The target is the iron donor protein CyaY from an Acidobacteriota bacterium.

Target sequence: MDISEFQQRASDLFEQLQDGLDRYQDDLDYEFGHAKLVIHALTKPDVYVVNTQQAAFQMWMAGQAKAWHFDWDEQREDWYDAKNKIGIHEALSTCLSQLCGKAITL

Starting nanobody, numbered sequentially along its chain: QVQLVESGGGLVQAGGSLRLSCAASGALSGFYYMTWFRQAPGKEREFVAAVILEKGRTTYLPSVKGRFTISRDNAKNTVYLQMSSLKPEDTAVYYCGGRLLAIGSGPGQYFYWGQGTQVTVSS

Backbone model:
């Protein structure tokens, strides 16, 4: 993966996540800029952050003292964390569902 | 350093109204959202209302929706909670909270609490 492909796939991911979050405006809001998406749980004083780590060609996710590092997986066609064995959509959906106390699917 | 100071609590009859104030020591423009939580004796702190300051979007605990209104006055660096149709179960210490803007900042995600103001609703 080169820088151009990385930036395109990262941009696609951020767009997908924002579209998904827009369906849950009663529970969640977000700030996006400078390759960083900060997701706010409005009913709790908690956040999740998704950002690029361009030097590693990774997407990073962090919240509630945990972190995930996702590589683009060509076979899955998704951002995947091999250590935690989970894709970014599932990881974020699970975390936000637990935080909000209702099903959140991104 | 940011300080949040609540005021406007007190004793009120059921069915009555109160307006709580939360004064910020700095400009509200530094906050992403402001929120009200409450805590009754022996219970966990419970979300009441929030406002996303740049967007003006509000959200409420279902049991207070239609009775409570969160608002702000940027000139006074103050957030309000207008409470009406008060019930004895609304009796609690009410806390103001605020999340600072994160975009363009370092890795920290700061949330501040006030000291609380007592609201007592008599039957």
């Amino acid at each position: 993966m080169d820088i151009s492909e990385f930036q395109q796939r990262a941009s696609d991911l951020f767009e997908q996540l924002q579209d998904g979050l827009d369906r849950y405006q009663d529970d969640l809001d977000y700030e996006f800029g400078h390759a960083k998406l900060v997701i706010h749980a409005l009913t709790k004083p908690d956040v999740y952050v998704v950002n690029t780590q361009q030097a590693a060609f990774q997407m990073w996710m962090a919240g509630q003292a945990k972190a995930w590092h996702f590589d683009w997986d060509e076979q899955r066609e998704d951002w995947y964390d091999a250590k935690n064995k989970i894709g970014i959509h599932e990881a974020l959906s699970t975390c936000l569902s637990q935080l909000c106390g209702k099903a959140i699917t991104l | 350093q940011v300080q949040l100071v609540e005021s406007g609590g007190g004793l009120v009859q059921a069915g009555g109204s109160l307006r709580l104030s939360c004064a910020a020591s700095g400009a509200l423009s530094g906050f992403y959202y402001m929120t009200w939580f409450r805590q009754a004796p022996g219970k966990e702190r419970e979300f009441v209302a929030a406002v996303i300051l740049e967007k003006g979007r509000t959200t409420y605990l279902p049991s207070v929706k239609g009775r409570f209104t969160i608002s702000r006055d940027n000139a006074k660096n103050t957030v309000y909670l207008q409470m009406s149709s008060l019930k004895p179960e609304d009796t609690a210490v009410y806390y103001c909270g605020g999340r600072l803007l994160a975009i363009g900042s370092g890795p920290g995600q700061y949330f501040y609490w006030g000291q609380g103001t007592q609201v007592t609703v008599s039957s």

All structures and binding effects described here are predicted by computation, and none has been measured.

The first mutant, with leucine in place of Tyr32 in the binder's CDR1, is a poorer predicted binder than the starting design. The tyrosine hydrogen-bonds to target Asp29 and the backbone of Tyr30, and rests against Glu31 and His40. The mutant cannot be placed reliably on the target, but leucine has neither a hydroxyl nor a flat ring, and their loss probably explains the result.

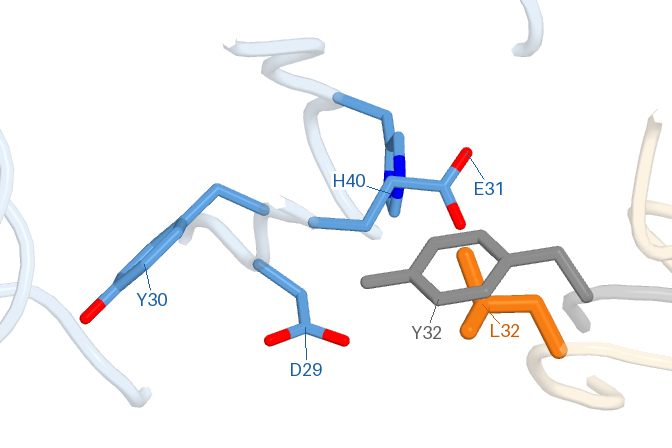
Leucine (orange) in place of binder Tyr32 (gray), with target Asp29, Tyr30, Glu31 and His40 in blue. Throughout, dashed lines are the polar contacts of just the one model drawn; the discussion ignores those that don't recur across predictions.

Serine in place of Ala102 and tyrosine in place of Gly108, both in CDR3, are together predicted to strengthen binding greatly. Where the alanine lies against target Val38, the serine hydrogen-bonds to target Glu31 through both side chain and backbone. The tyrosine reaches target Val49 from a position that had no stable contact, while binder Arg99 loses its hydrogen bond to the backbone of target Pro45. Either mutation could supply the gain, and both are carried forward.

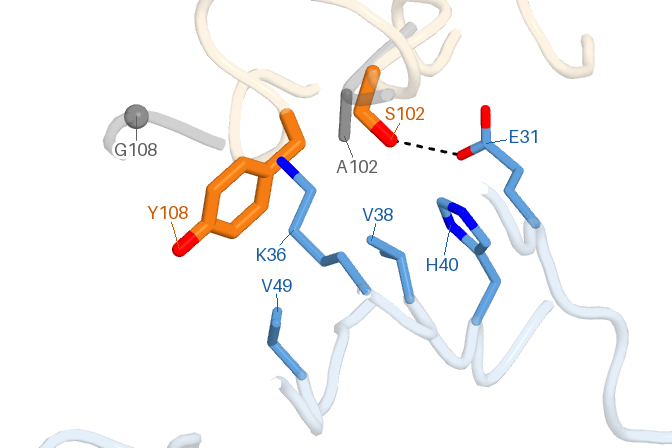
Serine in place of binder Ala102 and tyrosine in place of Gly108, with target Glu31, Lys36, Val38, His40 and Val49.

With alanine in place of Ile52 in CDR2 and leucine in place of Ile103 in CDR3, the next mutant comes out far behind the best design so far in the prediction. Before the change, Ile52 sits against target Asp29 and Leu42, and Ile103 against target Glu31, Phe32 and Lys36. No dependable model of the new complex emerges. Shrinking one side chain or reshaping the other may spoil the fit, and neither mutation is kept.

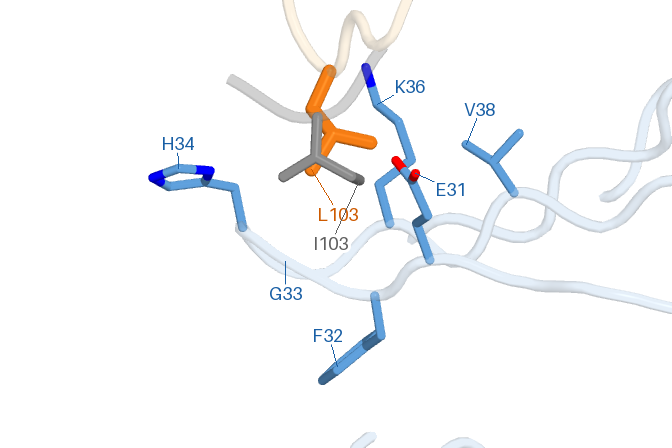
Leucine in place of binder Ile103, with target Glu31 to His34, Lys36 and Val38.

Threonine in place of Tyr33 in CDR1, combined with asparagine in place of Gly104 in CDR3, is predicted to diminish binding sharply. The tyrosine covers target His40 and Leu42, whereas the glycine only grazes target His34. The mutant's position on the target is uncertain. Threonine may be too small to replace the ring, or asparagine may restrict a loop that needs glycine's flexibility, and the pair is dropped.

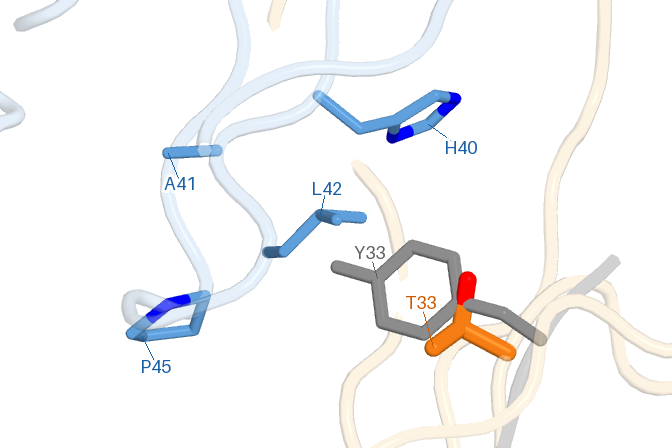
Threonine in place of binder Tyr33, near target His40, Ala41, Leu42 and Pro45.

Valine in place of binder Ile52, as a single mutation, gives a much poorer predicted binder. Valine keeps isoleucine's branched, nonpolar character and is only one carbon smaller, yet the model no longer settles on a convincing complex. This suggests that the full reach of isoleucine toward target Asp29 and Leu42 matters, which would also fit the earlier mutant carrying alanine here.

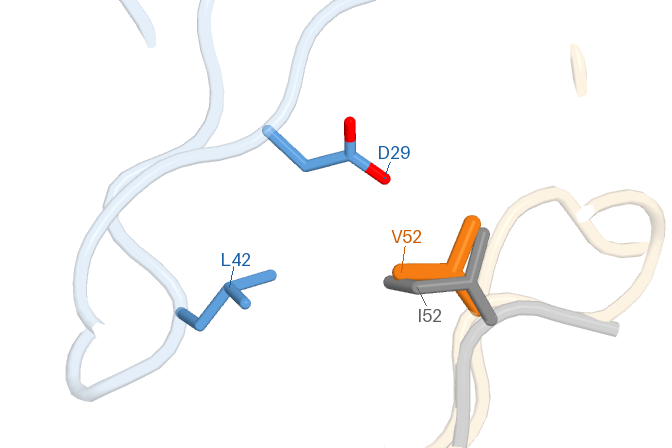
Valine in place of binder Ile52, beside target Asp29 and Leu42.

At the neighbouring CDR2 position, phenylalanine in place of Leu53 leaves predicted binding about the same. Neither side chain makes lasting contact with the target, so the larger ring apparently has nothing to engage. The best design so far keeps its leucine.

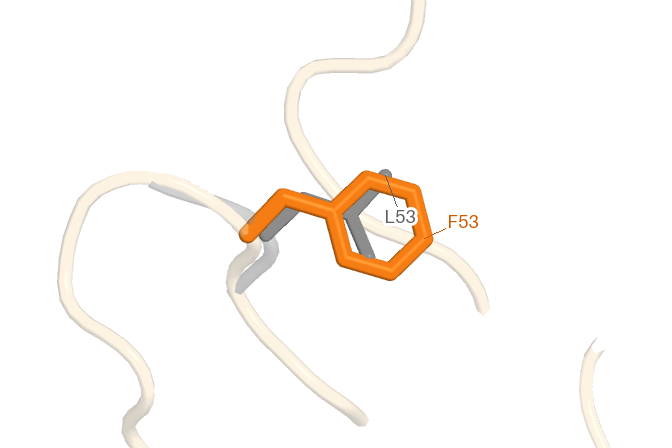
Phenylalanine in place of binder Leu53, with no target residue near enough to be drawn.

Serine in place of Leu101 in CDR3 is predicted to boost binding. The leucine only brushes target Glu31, while the serine forms a hydrogen bond to it, and binder Tyr108 gains contact with target Val38. A small hydroxyl-bearing side chain is plausibly a better neighbour for a carboxylate than a bulky hydrocarbon is. Ser101 joins Ser102 and Tyr108 in the best design so far.

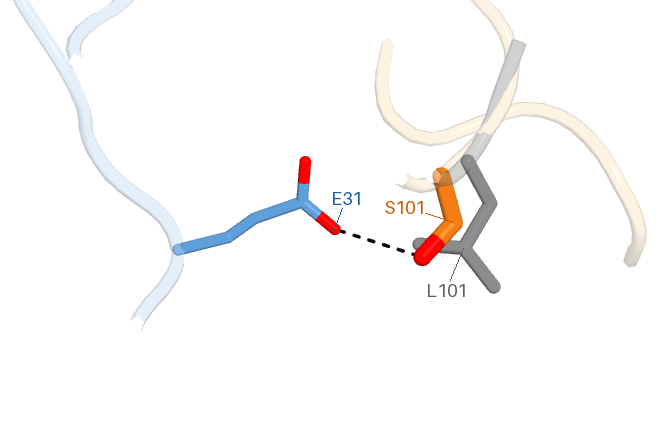
Serine in place of binder Leu101, next to target Glu31.

A mutant with glutamate in place of binder Tyr33 falls far behind in the prediction. Its interface cannot be modelled with confidence, so any explanation rests on the tyrosine's contacts with target His40 and Leu42. Glutamate removes the aromatic surface and would bring a charge close to the nonpolar leucine. A need for a ring here is also consistent with the earlier mutant containing threonine.

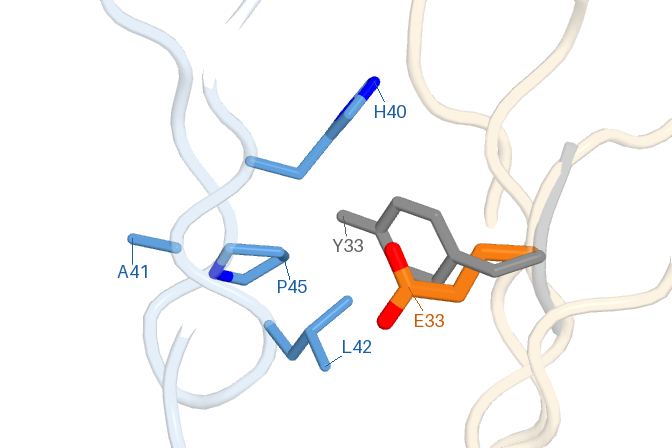
Glutamate in place of binder Tyr33, overlaid on the earlier design's pose, with target His40, Ala41, Leu42 and Pro45.

Predicted binding is essentially unchanged by threonine in place of binder Ser102. Both residues hydrogen-bond to target Glu31 through side chain and backbone, and both lie against target Val38. The shared hydroxyl seems to do the same job in each, with no evident benefit from the extra methyl group, and serine stays.

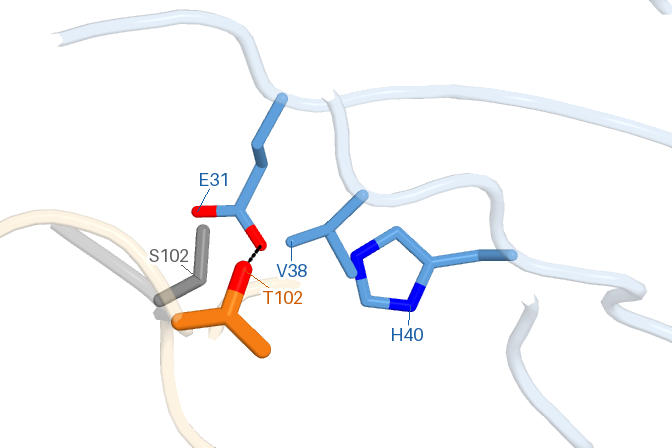
Threonine in place of binder Ser102, with target Glu31, Val38 and His40.

Alanine in place of Thr35 in CDR1 is predicted to weaken binding. The threonine has only marginal contact with target Leu42 and the alanine has no steady partner, but other binder residues shift. Tyr32 loses its hydrogen bond to the backbone of target Tyr30, and Thr59 no longer rests against target Asp26. Binder Tyr33 trades its contact with target His40 for a hydrogen bond to the Leu42 backbone. Thr35 may therefore help position the residues that meet the target, and it is retained.

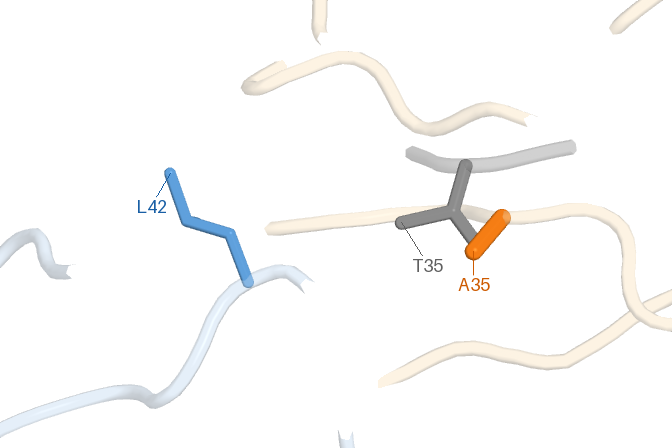
Alanine in place of binder Thr35, near target Leu42.

Tryptophan in place of Phe111 in CDR3 makes a far poorer predicted binder. Either ring lies against target Pro45, but in the mutant binder Trp113 loses its own contact with that proline, and binder Tyr108 leaves target Val38. New contacts, from binder Thr59 to target Leu42 and from the backbone of binder Ser102 to target Lys36, do not compensate. The larger ring probably crowds the aromatic cluster around the proline.

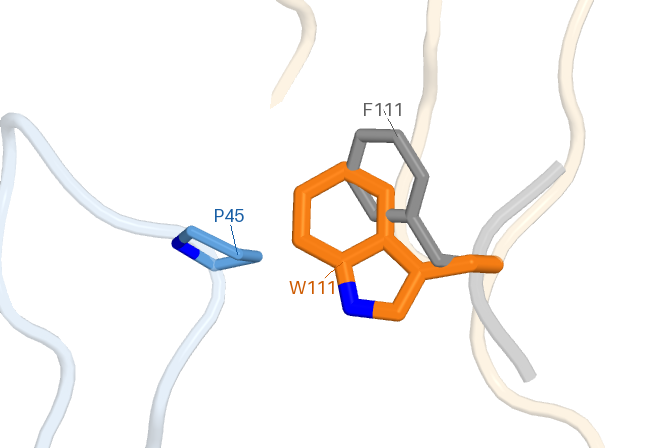
Tryptophan in place of binder Phe111 beside target Pro45, with the earlier binder superimposed on the new pose.

In CDR2, asparagine in place of Arg57 together with arginine in place of Thr59 is predicted to weaken binding substantially. Arg57 forms a salt bridge with target Asp29 and a hydrogen bond to the backbone of Gln25, while the shorter asparagine holds no stable contact. Arg59 keeps the threonine's hydrogen bond to the backbone of target Asp26 and adds bonds to those of Asp27 and Ala41. Elsewhere, binder Phe37 parts from target Pro45 and binder Tyr108 from target Val38. The added hydrogen bonds apparently cannot offset these losses, although the mutations cannot be judged separately.

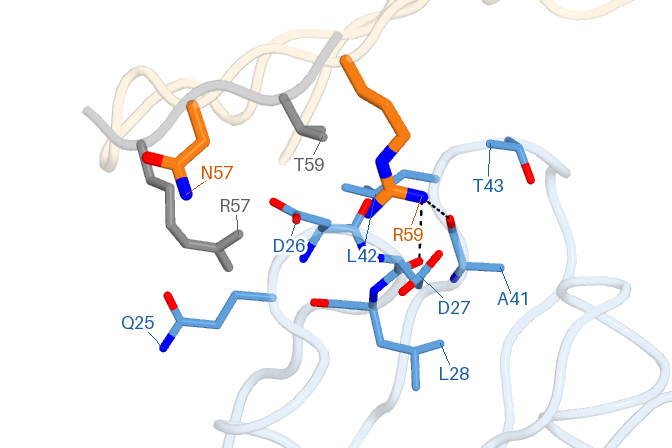
Asparagine in place of binder Arg57 and arginine in place of Thr59, with target Gln25 to Leu28 and Ala41 to Thr43.

The CDR3 mutant with isoleucine in place of Arg99 and glycine in place of Tyr108 comes out far behind in the prediction. In the best design so far, the arginine runs along target His40, Asp46 and Val47 and again hydrogen-bonds to the Pro45 backbone, while the tyrosine meets target Val38. The mutant has no trustworthy bound structure. Both mutations remove side chains that reach the target, so either or both could be responsible.

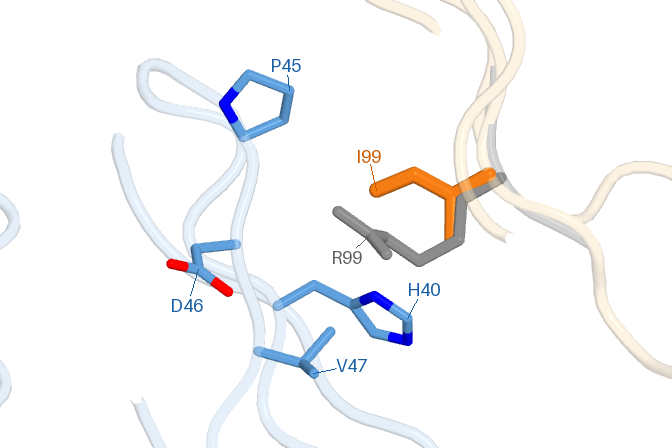
Isoleucine in place of binder Arg99, overlaid on the earlier design's pose, with target His40, Pro45, Asp46 and Val47.

Arginine in place of Tyr32 and phenylalanine in place of Tyr33, paired in CDR1, are predicted to diminish binding greatly. Arg32 forms a salt bridge with target Asp29 and keeps the bond to the Tyr30 backbone, but loses His40. Phe33 retains target His40 and loses Leu42. Binder Arg57 switches its salt bridge from target Asp29 to Asp26, binder Thr59 loses its bond to the Asp26 backbone, and binder Arg99 gains one to target His40. The new arginine may simply displace an existing partner of Asp29, though the missing hydroxyl at position 33 could also contribute. Both tyrosines stay.

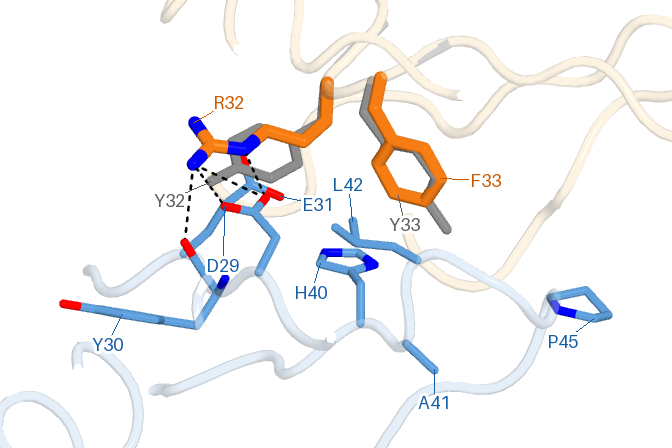
Arginine in place of binder Tyr32 and phenylalanine in place of Tyr33, with target Asp29 to Glu31, His40 to Leu42 and Pro45.

Glutamine in place of Ile103 in CDR3 yields a better predicted binder. By this stage the isoleucine only skims target Glu31 and Phe32, and the glutamine extends similarly light contact to Gly33 and His34. These contacts do not clearly explain the gain, although a polar amide may suit a loosely buried position better than a hydrocarbon. Gln103 is carried forward.

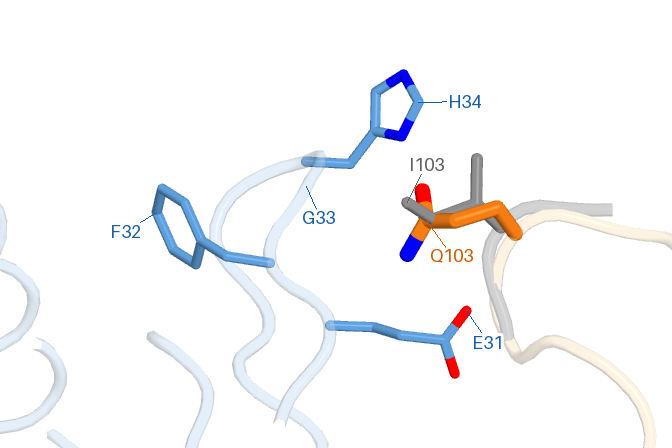
Glutamine in place of binder Ile103, with target Glu31, Phe32, Gly33 and His34.

Histidine in place of binder Arg99 is predicted to weaken binding by a wide margin. Histidine preserves the contacts with target His40 and Val47 and the hydrogen bond to the Pro45 backbone, but no longer reaches Asp46. Binder Phe37, Tyr108 and Gln109 gain contacts with target Lys44, Lys36 and Val49, respectively, without making up the difference. Arginine's length and positive charge near the acidic Asp46 probably matter, and the isoleucine tried earlier also lacks both.

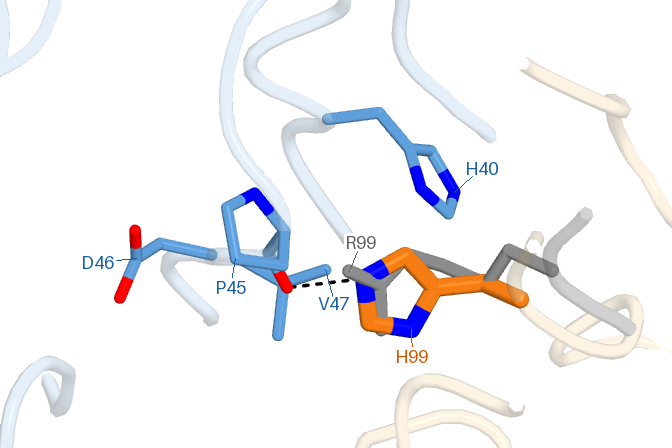
Histidine in place of binder Arg99, with target His40, Pro45, Asp46 and Val47.

The best design overall has serine in place of Leu101 and Ala102, glutamine in place of Ile103, and tyrosine in place of Gly108, all in CDR3. It comes out far ahead of the starting nanobody in the prediction, and its interface is modelled with confidence.

Final sequence: QVQLVESGGGLVQAGGSLRLSCAASGALSGFYYMTWFRQAPGKEREFVAAVILEKGRTTYLPSVKGRFTISRDNAKNTVYLQMSSLKPEDTAVYYCGGRLSSQGSGPYQYFYWGQGTQVTVSS

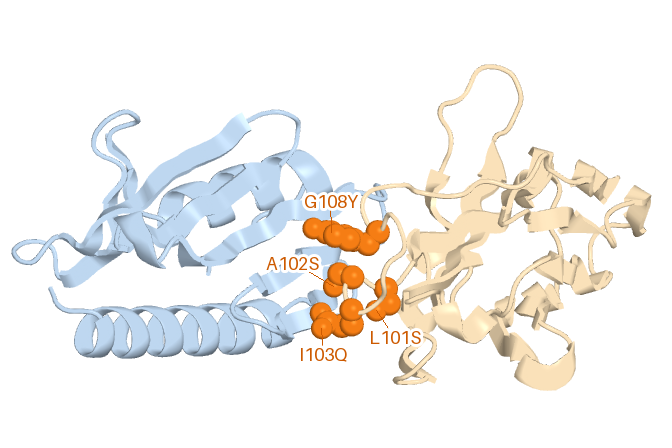
The whole final complex, with the target pale blue, the binder pale orange and the side chains that differ from the start as orange spheres.

Against this target, the predictions favor a binder that answers an acidic strand with hydrogen-bond donors and well-placed positive charge. Target Asp29 is met by binder Tyr32, Lys55 and Arg57, with Thr59 bonding to the nearby backbone of target Asp26. Target Glu31 suits small hydroxyl side chains, namely serine at binder position 101 and serine or threonine at 102, and glutamine is preferred to isoleucine at 103. The nonpolar contacts call for a close fit: Tyr33 over target His40 and Leu42, Ile52 beside the same leucine, and Phe37, Phe111 and Trp113 around target Pro45. Binder Arg99 supplies a long cationic side chain toward target Asp46, and binder Tyr108 covers target Val38, although its own contribution is not isolated.

The predictions disfavor shortening binder Ile52 or Thr35, removing the rings at 32 and 33, enlarging Phe111, replacing Arg99, and moving the CDR2 arginine from 57 to 59. They favor preserving this established core and adapting the lightly engaged CDR3 positions to the chemistry of the target residues beside them.